Researcher: The target is a retrotransposon gag family protein from Klebsiella pneumoniae, possibly just one domain of it: SMNDQVLKVLRELRSFPNITFKGNQDPAIAEEWLSEIEFRFGSLGVTDSLLMAKVAPNLFSSSAVQWWKGRIAVYGDVELTWVEFRKIFLEKYVSLTYINKMKSDFLKLVQGTDSVSVYVQKFEEYSRYAPEYV

The starting design is a 74-residue minibinder: DDDDDDDMDDDTDKEERIRILSELFKEFFSLKAQLEKYEKDGGDDDEEFEELEKRLIKIVKHILKIMKKLEKER

A model of the two together, with the target as the first chain:
Amino acid sequence: SMNDQVLKVLRELRSFPNITFKGNQDPAIAEEWLSEIEFRFGSLGVTDSLLMAKVAPNLFSSSAVQWWKGRIAVYGDVELTWVEFRKIFLEKYVSLTYINKMKSDFLKLVQGTDSVSVYVQKFEEYSRYAPEYV
Amino acid sequence: DDDDDDDMDDDTDKEERIRILSELFKEFFSLKAQLEKYEKDGGDDDEEFEELEKRLIKIVKHILKIMKKLEKER
């Protein structure tokens, strides 16, 4: 069953460090966690998008699991693809405060002593925090 | 930055600036791709490479100037 598959993947994932997401409000931590579990799904050969989306919330603890339970209470336990889960997770944990700080830093970006290549790379990386213009 | 700038002239100017930004970002990514291709191909024309770099810097500065204007108007 789907539950049996979820439990099997979870057993495999527990062998890796730092796999739990506790609901930290630092967006960098949220993005790092998401990147880590995607890498680990790849390492385990898990490619079923629905299975991935079912497994990931079981790695939540603390405020993250409370948030997820609340979401289920409102919307039900609907099947999600991995892309849908990623969007929901990022919308929750990449805060407006963090985004506004990154946008502020973006507007202050200067070349200084940077080579063109370094400056352009910095610009590209910061531009992700102003998606309404890209 | 909850100011109310629903004036039609202001909204039109804001929409035009956003349109210009979209075009500038498209050009930025296009030029960046050209620069990367030039570097990968080992091109011998340093003047063309330098011109691409100058255009990239100008576009970045232009984008940031417009973005600062839009943020000031919020």

How does it sit?

Modeller: Two binder helices cover a largely hydrophobic patch near the target's C-terminus. From the first, F25 and F28 meet the target's F123, and K32 forms a salt bridge with its E124. The second runs from the target's V116, past Y119 and F123, to F106, L107 and Y133. Every structure and outcome here comes from computation, with nothing measured in an assay.

Researcher: What do L56P, K68Y and L70I do together?

Modeller: Predicted binding is greatly reduced. In the parent, the best design so far, L56 rests on the target's V120, K68 hydrogen-bonds to the backbone of L107, and L70 touches Y133. The new design has no reliable placement on the target. Proline within a helix is a natural suspect, but the changes cannot be separated.

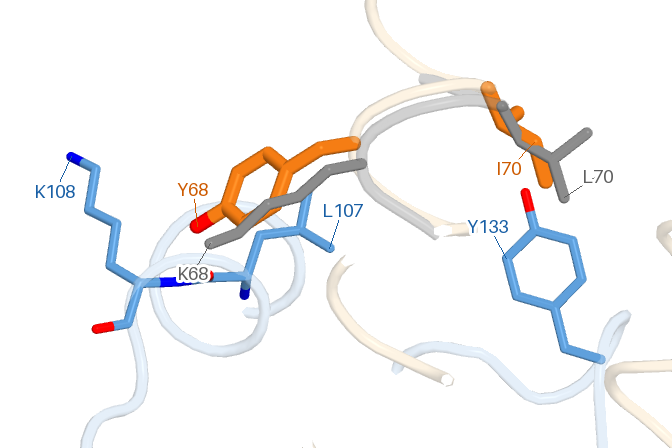
L70I and K68Y are overlaid on the parent's pose near the target's L107, K108 and Y133, with old side chains gray, new ones orange and target residues blue. The close-ups each come from a single predicted structure, whose polar contacts are dashed; the description keeps to bonds found in a majority of the models.

Researcher: And E53F alone?

Modeller: Predicted affinity falls sharply. The parent's E53 lies against the target's V116, and with phenylalanine the binding mode becomes uncertain. A hydrophobic neighbour evidently does not guarantee that a ring will suit, though the contacts do not reveal why.

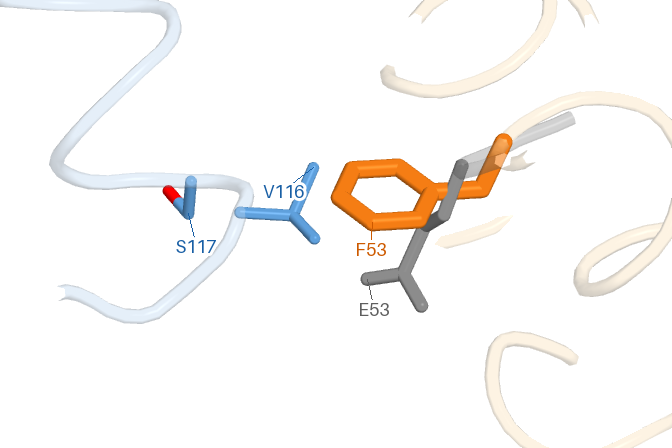
E53F is overlaid on the parent's pose beside the target's V116 and S117.

Researcher: How about I18M, E53R and V60Q?

Modeller: Predicted binding is much reduced, with no dependable pose. I18 only grazes the target's Y133, E53 meets V116, and V60 sits against Y119 and F123. Glutamine may be too polar for that aromatic surface, but the charge reversal at 53 could also contribute.

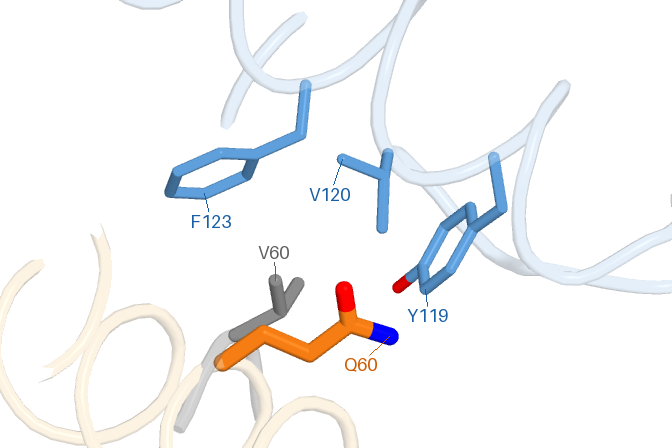
V60Q is overlaid on the parent's pose with the target's Y119, V120 and F123.

Researcher: What happens with L21F, F25V and I57M?

Modeller: Predicted affinity falls a long way. The parent's L21 touches the target's Y133, I57 contacts V116 and Y119, and F25 spans F123, S127, Y133 and V134. Valine probably cannot cover what that ring does, although the new complex is too uncertain to show which change matters.

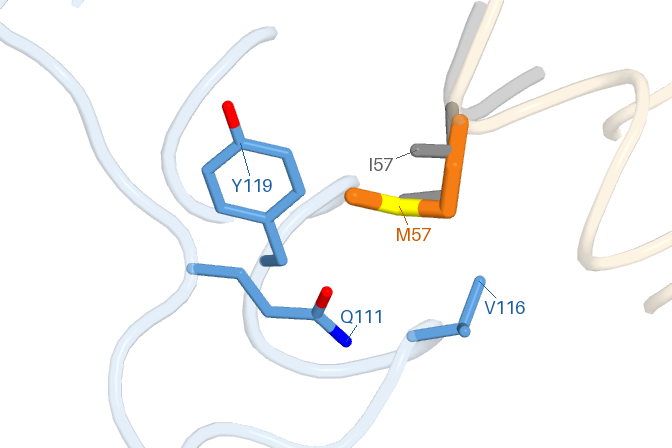
I57M is shown with the target's Q111, V116 and Y119.

Researcher: What of K32M, L64F and L70V?

Modeller: There is a large fall in predicted affinity, and no clear docking position. Methionine cannot keep K32's salt bridge to the target's E124. Phenylalanine adds bulk where L64 fits against F106 and F123, and valine shortens the side chain facing Y133. Any of these could be costly.

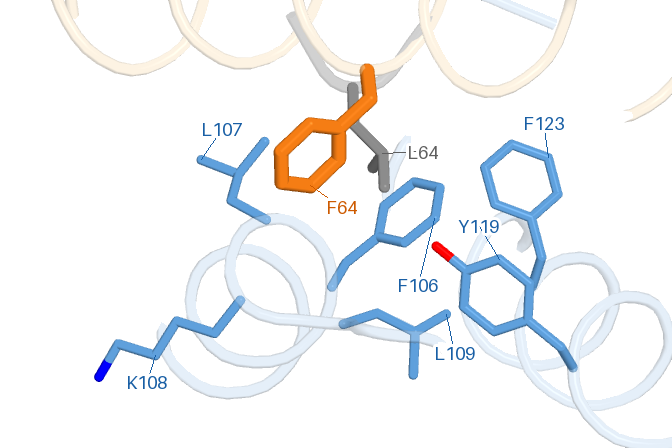
L64F is overlaid on the parent's pose among the target's F106, L107, K108, L109, Y119 and F123.

Researcher: And F25V with K32N and L56F?

Modeller: Predicted binding is strongly reduced, and the placement is unresolved. This design gives up both the ring over the target's F123 and the positive charge beside E124, while enlarging the residue against V120. F25V recurs, but its companions prevent assigning it the blame.

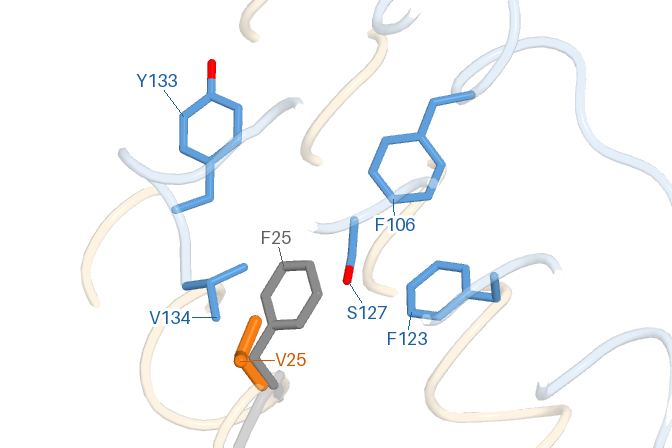
F25V is overlaid on the parent's pose with the target's F106, F123, S127, Y133 and V134.

Researcher: What does F28G do by itself?

Modeller: Predicted affinity falls steeply, leaving no trustworthy pose. F28 covers the target's V120, F123 and E124. Glycine removes the whole side chain and also tends to destabilise helices, so lost packing and a looser helix are both plausible causes.

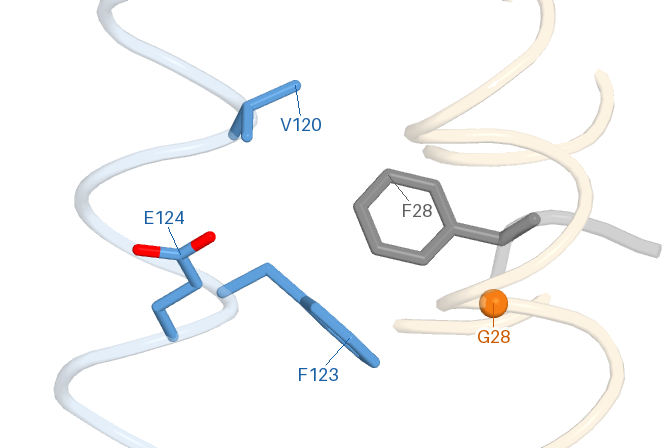
F28G is shown with the target's V120, F123 and E124.

Researcher: And V60F?

Modeller: Predicted binding is greatly reduced. Valine nestles against the target's Y119 and F123, whereas the phenylalanine design finds no convincing fit. Both residues are hydrophobic, so I infer that the ring is too large or the wrong shape for this space.

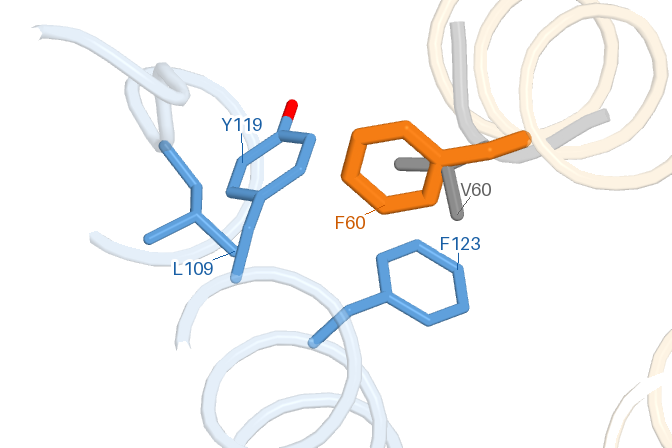
V60F is overlaid on the parent's pose near the target's L109, Y119 and F123.

Researcher: How do I57W, L70V and R74H fare?

Modeller: Predicted affinity falls heavily, and the new contacts cannot be read reliably. Tryptophan is far bulkier than the I57 that meets the target's V116 and Y119, and valine offers Y133 less surface. Histidine, shorter and mostly neutral, is unlikely to reproduce R74's salt bridge to E132 and hydrogen bond to Y133.

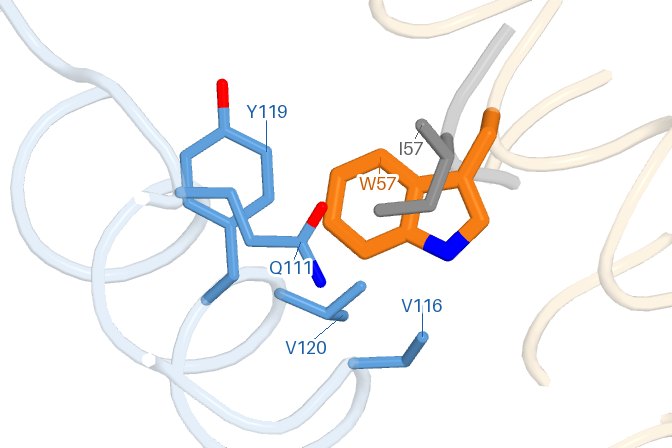
I57W is overlaid on the parent's pose with the target's Q111, V116, Y119 and V120.

Researcher: What about L64A, L70M and R74A?

Modeller: Predicted binding is far reduced, without a settled pose. Alanine at 64 would leave a gap against the target's F106 and F123, and alanine at 74 cannot pair with E132. Methionine's effect beside Y133 is impossible to pick out.

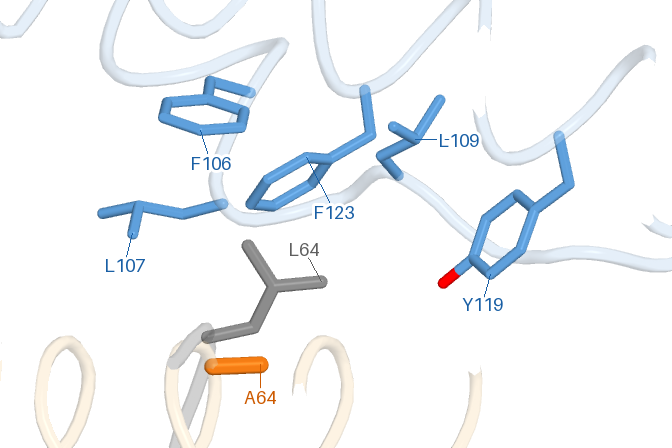
L64A is overlaid on the parent's pose among the target's F106, L107, L109, Y119 and F123.

Researcher: And L21E, F25V and L70G?

Modeller: Predicted affinity falls drastically. All three parent residues touch the target's Y133, and the replacements are charged, smaller or without a side chain. Stripping that hydrophobic cover may explain why the binder no longer docks consistently.

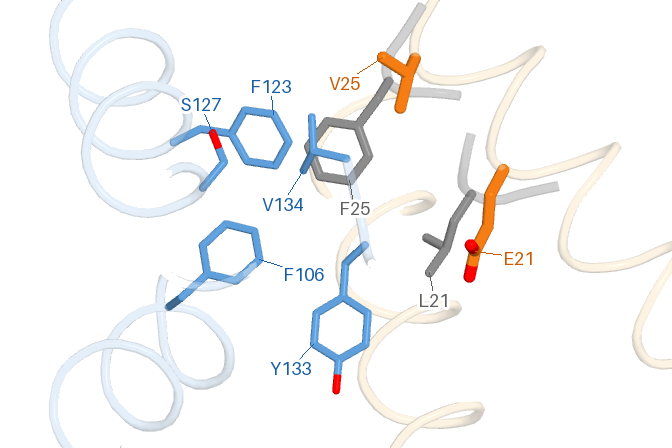
F25V and L21E are shown with the target's F106, F123, S127, Y133 and V134.

Researcher: What does M67I do?

Modeller: Predicted binding is improved, and this design becomes the parent. Isoleucine meets the same target residues as methionine: F106, L107 and Y133. The binder's E71 now touches Y133 and hydrogen-bonds to it, while F29 loses contact with E124. A compact, less flexible side chain may seat this end of the helix better.

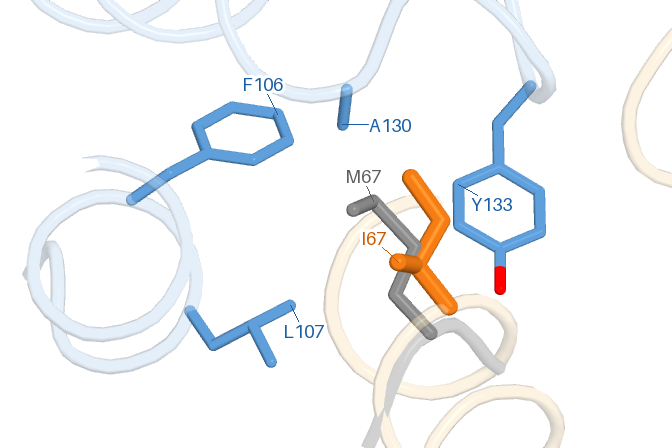
M67I is shown with the target's F106, L107, A130 and Y133.

Researcher: How about V60I, K61R and K68R on that parent?

Modeller: Predicted affinity rises, so all three carry forward. I60 keeps valine's contacts with the target's Y119 and F123 and also reaches V120. R68 retains the hydrogen bond to L107's backbone and adds one to L109's, while the binder's L64 gains contact with L109. R61 only brushes Q111 and Y119, much as lysine brushed Y119. Fuller packing and extra backbone bonding are both plausible reasons, but neither is isolated.

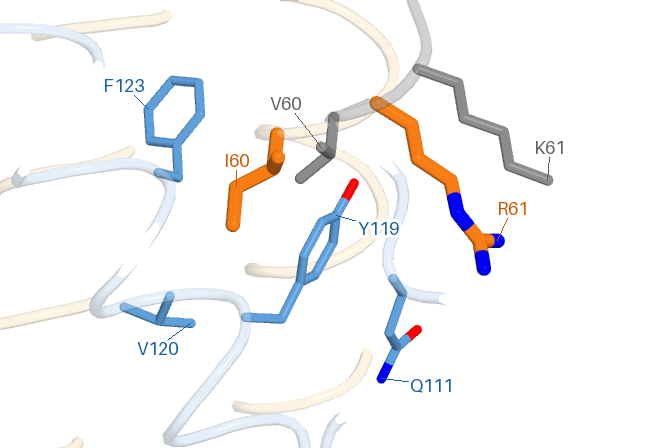
V60I and K61R are shown with the target's Q111, Y119, V120 and F123.

Researcher: And I18K, L56I and R74K?

Modeller: Predicted binding is improved, making this the new parent. Neither residue at 18 has a steady target contact, and I56 rests on V120 as leucine did. K74 preserves the salt bridge to E132 but comes near the target's similarly charged K103, and the binder's I57 loses touch with Y119. These contacts do not explain the gain.

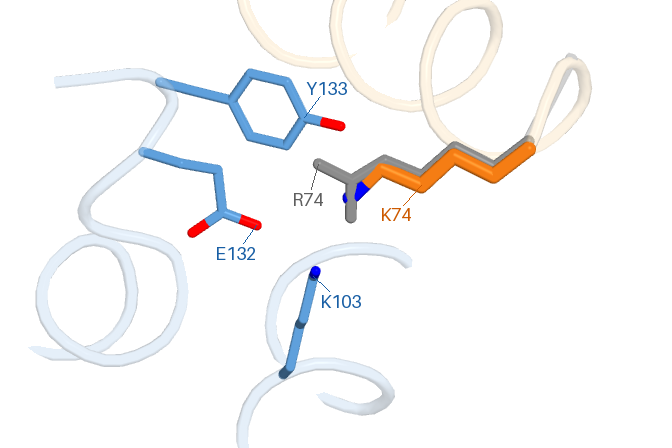
R74K is shown with the target's K103, E132 and Y133.

Researcher: What happens with I57Y, I67F and L70F?

Modeller: Predicted affinity falls sharply, so the parent stays. Y57 trades the target's V116 for Q111 and Y119. F67 keeps F106 and Y133 and adds A130 and P131, while F70 remains on Y133. Elsewhere, the binder's F25 loses V134, and E71 stops packing against Y133, though it also escapes the like-charged E132. The rings reach new neighbours but may disturb the existing fit.

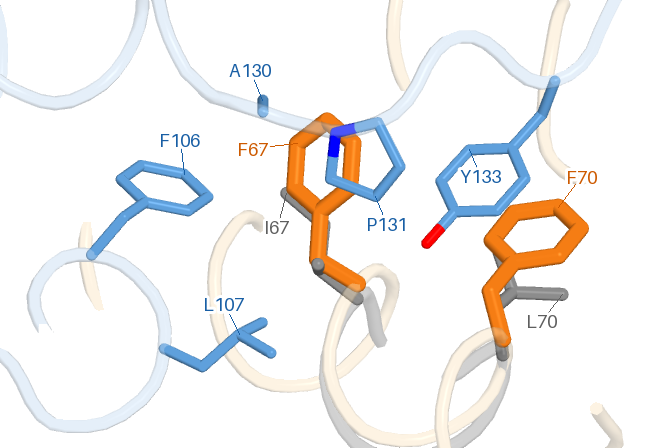
I67F and L70F are shown with the target's F106, L107, A130, P131 and Y133.

Researcher: And E53D, I60M and R61F?

Modeller: Predicted binding is greatly reduced, with no credible pose, and none is kept. Aspartate shortens the side chain at the target's V116, methionine replaces the branched residue against Y119, V120 and F123, and phenylalanine removes a charge near Q111. Shape at 60 may matter, but this design cannot establish that.

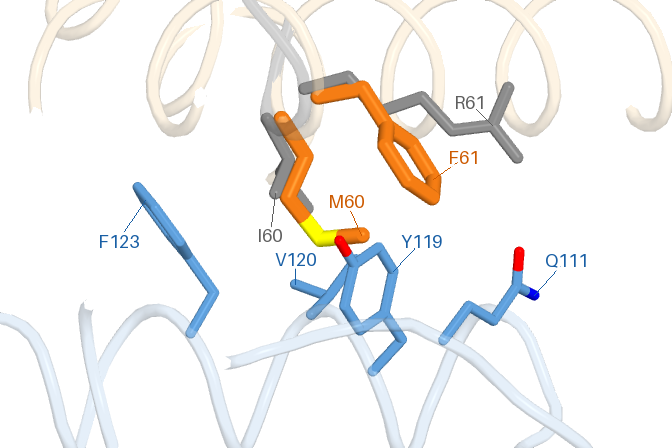
I60M and R61F are overlaid on the parent's pose with the target's Q111, Y119, V120 and F123.

Researcher: Which design is best overall?

Modeller: The one carrying I18K, L56I, V60I, K61R, M67I, K68R and R74K. Its predicted binding is greatly improved over the start, and its interface is modelled with confidence: DDDDDDDMDDDTDKEERKRILSELFKEFFSLKAQLEKYEKDGGDDDEEFEELEKRIIKIIRHILKIIRKLEKEK

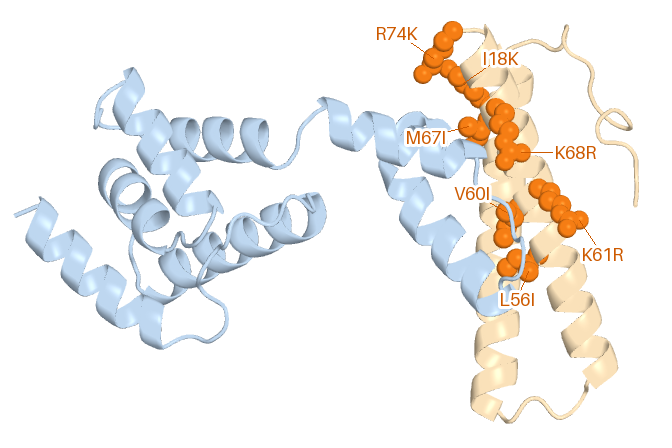
The final complex is shown with the target pale blue, the binder pale orange and side chains that differ from the start as orange spheres.

Researcher: So what does this target want from a binder?

Modeller: The predictions favor a closely fitted hydrophobic core. On the binder's first helix, that means phenylalanines at 25 and 28 over the target's F123, with L21 against Y133. On the second, they favor aliphatic side chains: isoleucines at 56, 57, 60 and 63 along the target's V116, Y119, V120 and F123, then L64, I67 and L70 across F106, L109 and Y133.

Around that core, the favored design keeps E53 beside the target's V116 and pairs K32 with E124, E71 with K103, and K74 with E132, while R68 bonds to the backbone of L107 and L109.

The clearest evidence comes from single changes, which favor isoleucine over methionine at 67 and argue against glycine at 28 or phenylalanine at 53 or 60. More tentatively, since those changes come in groups, the predictions discourage other new rings on the second helix, proline within it, shrinking or polarising the core, and removing the positive charges at 32 and 74.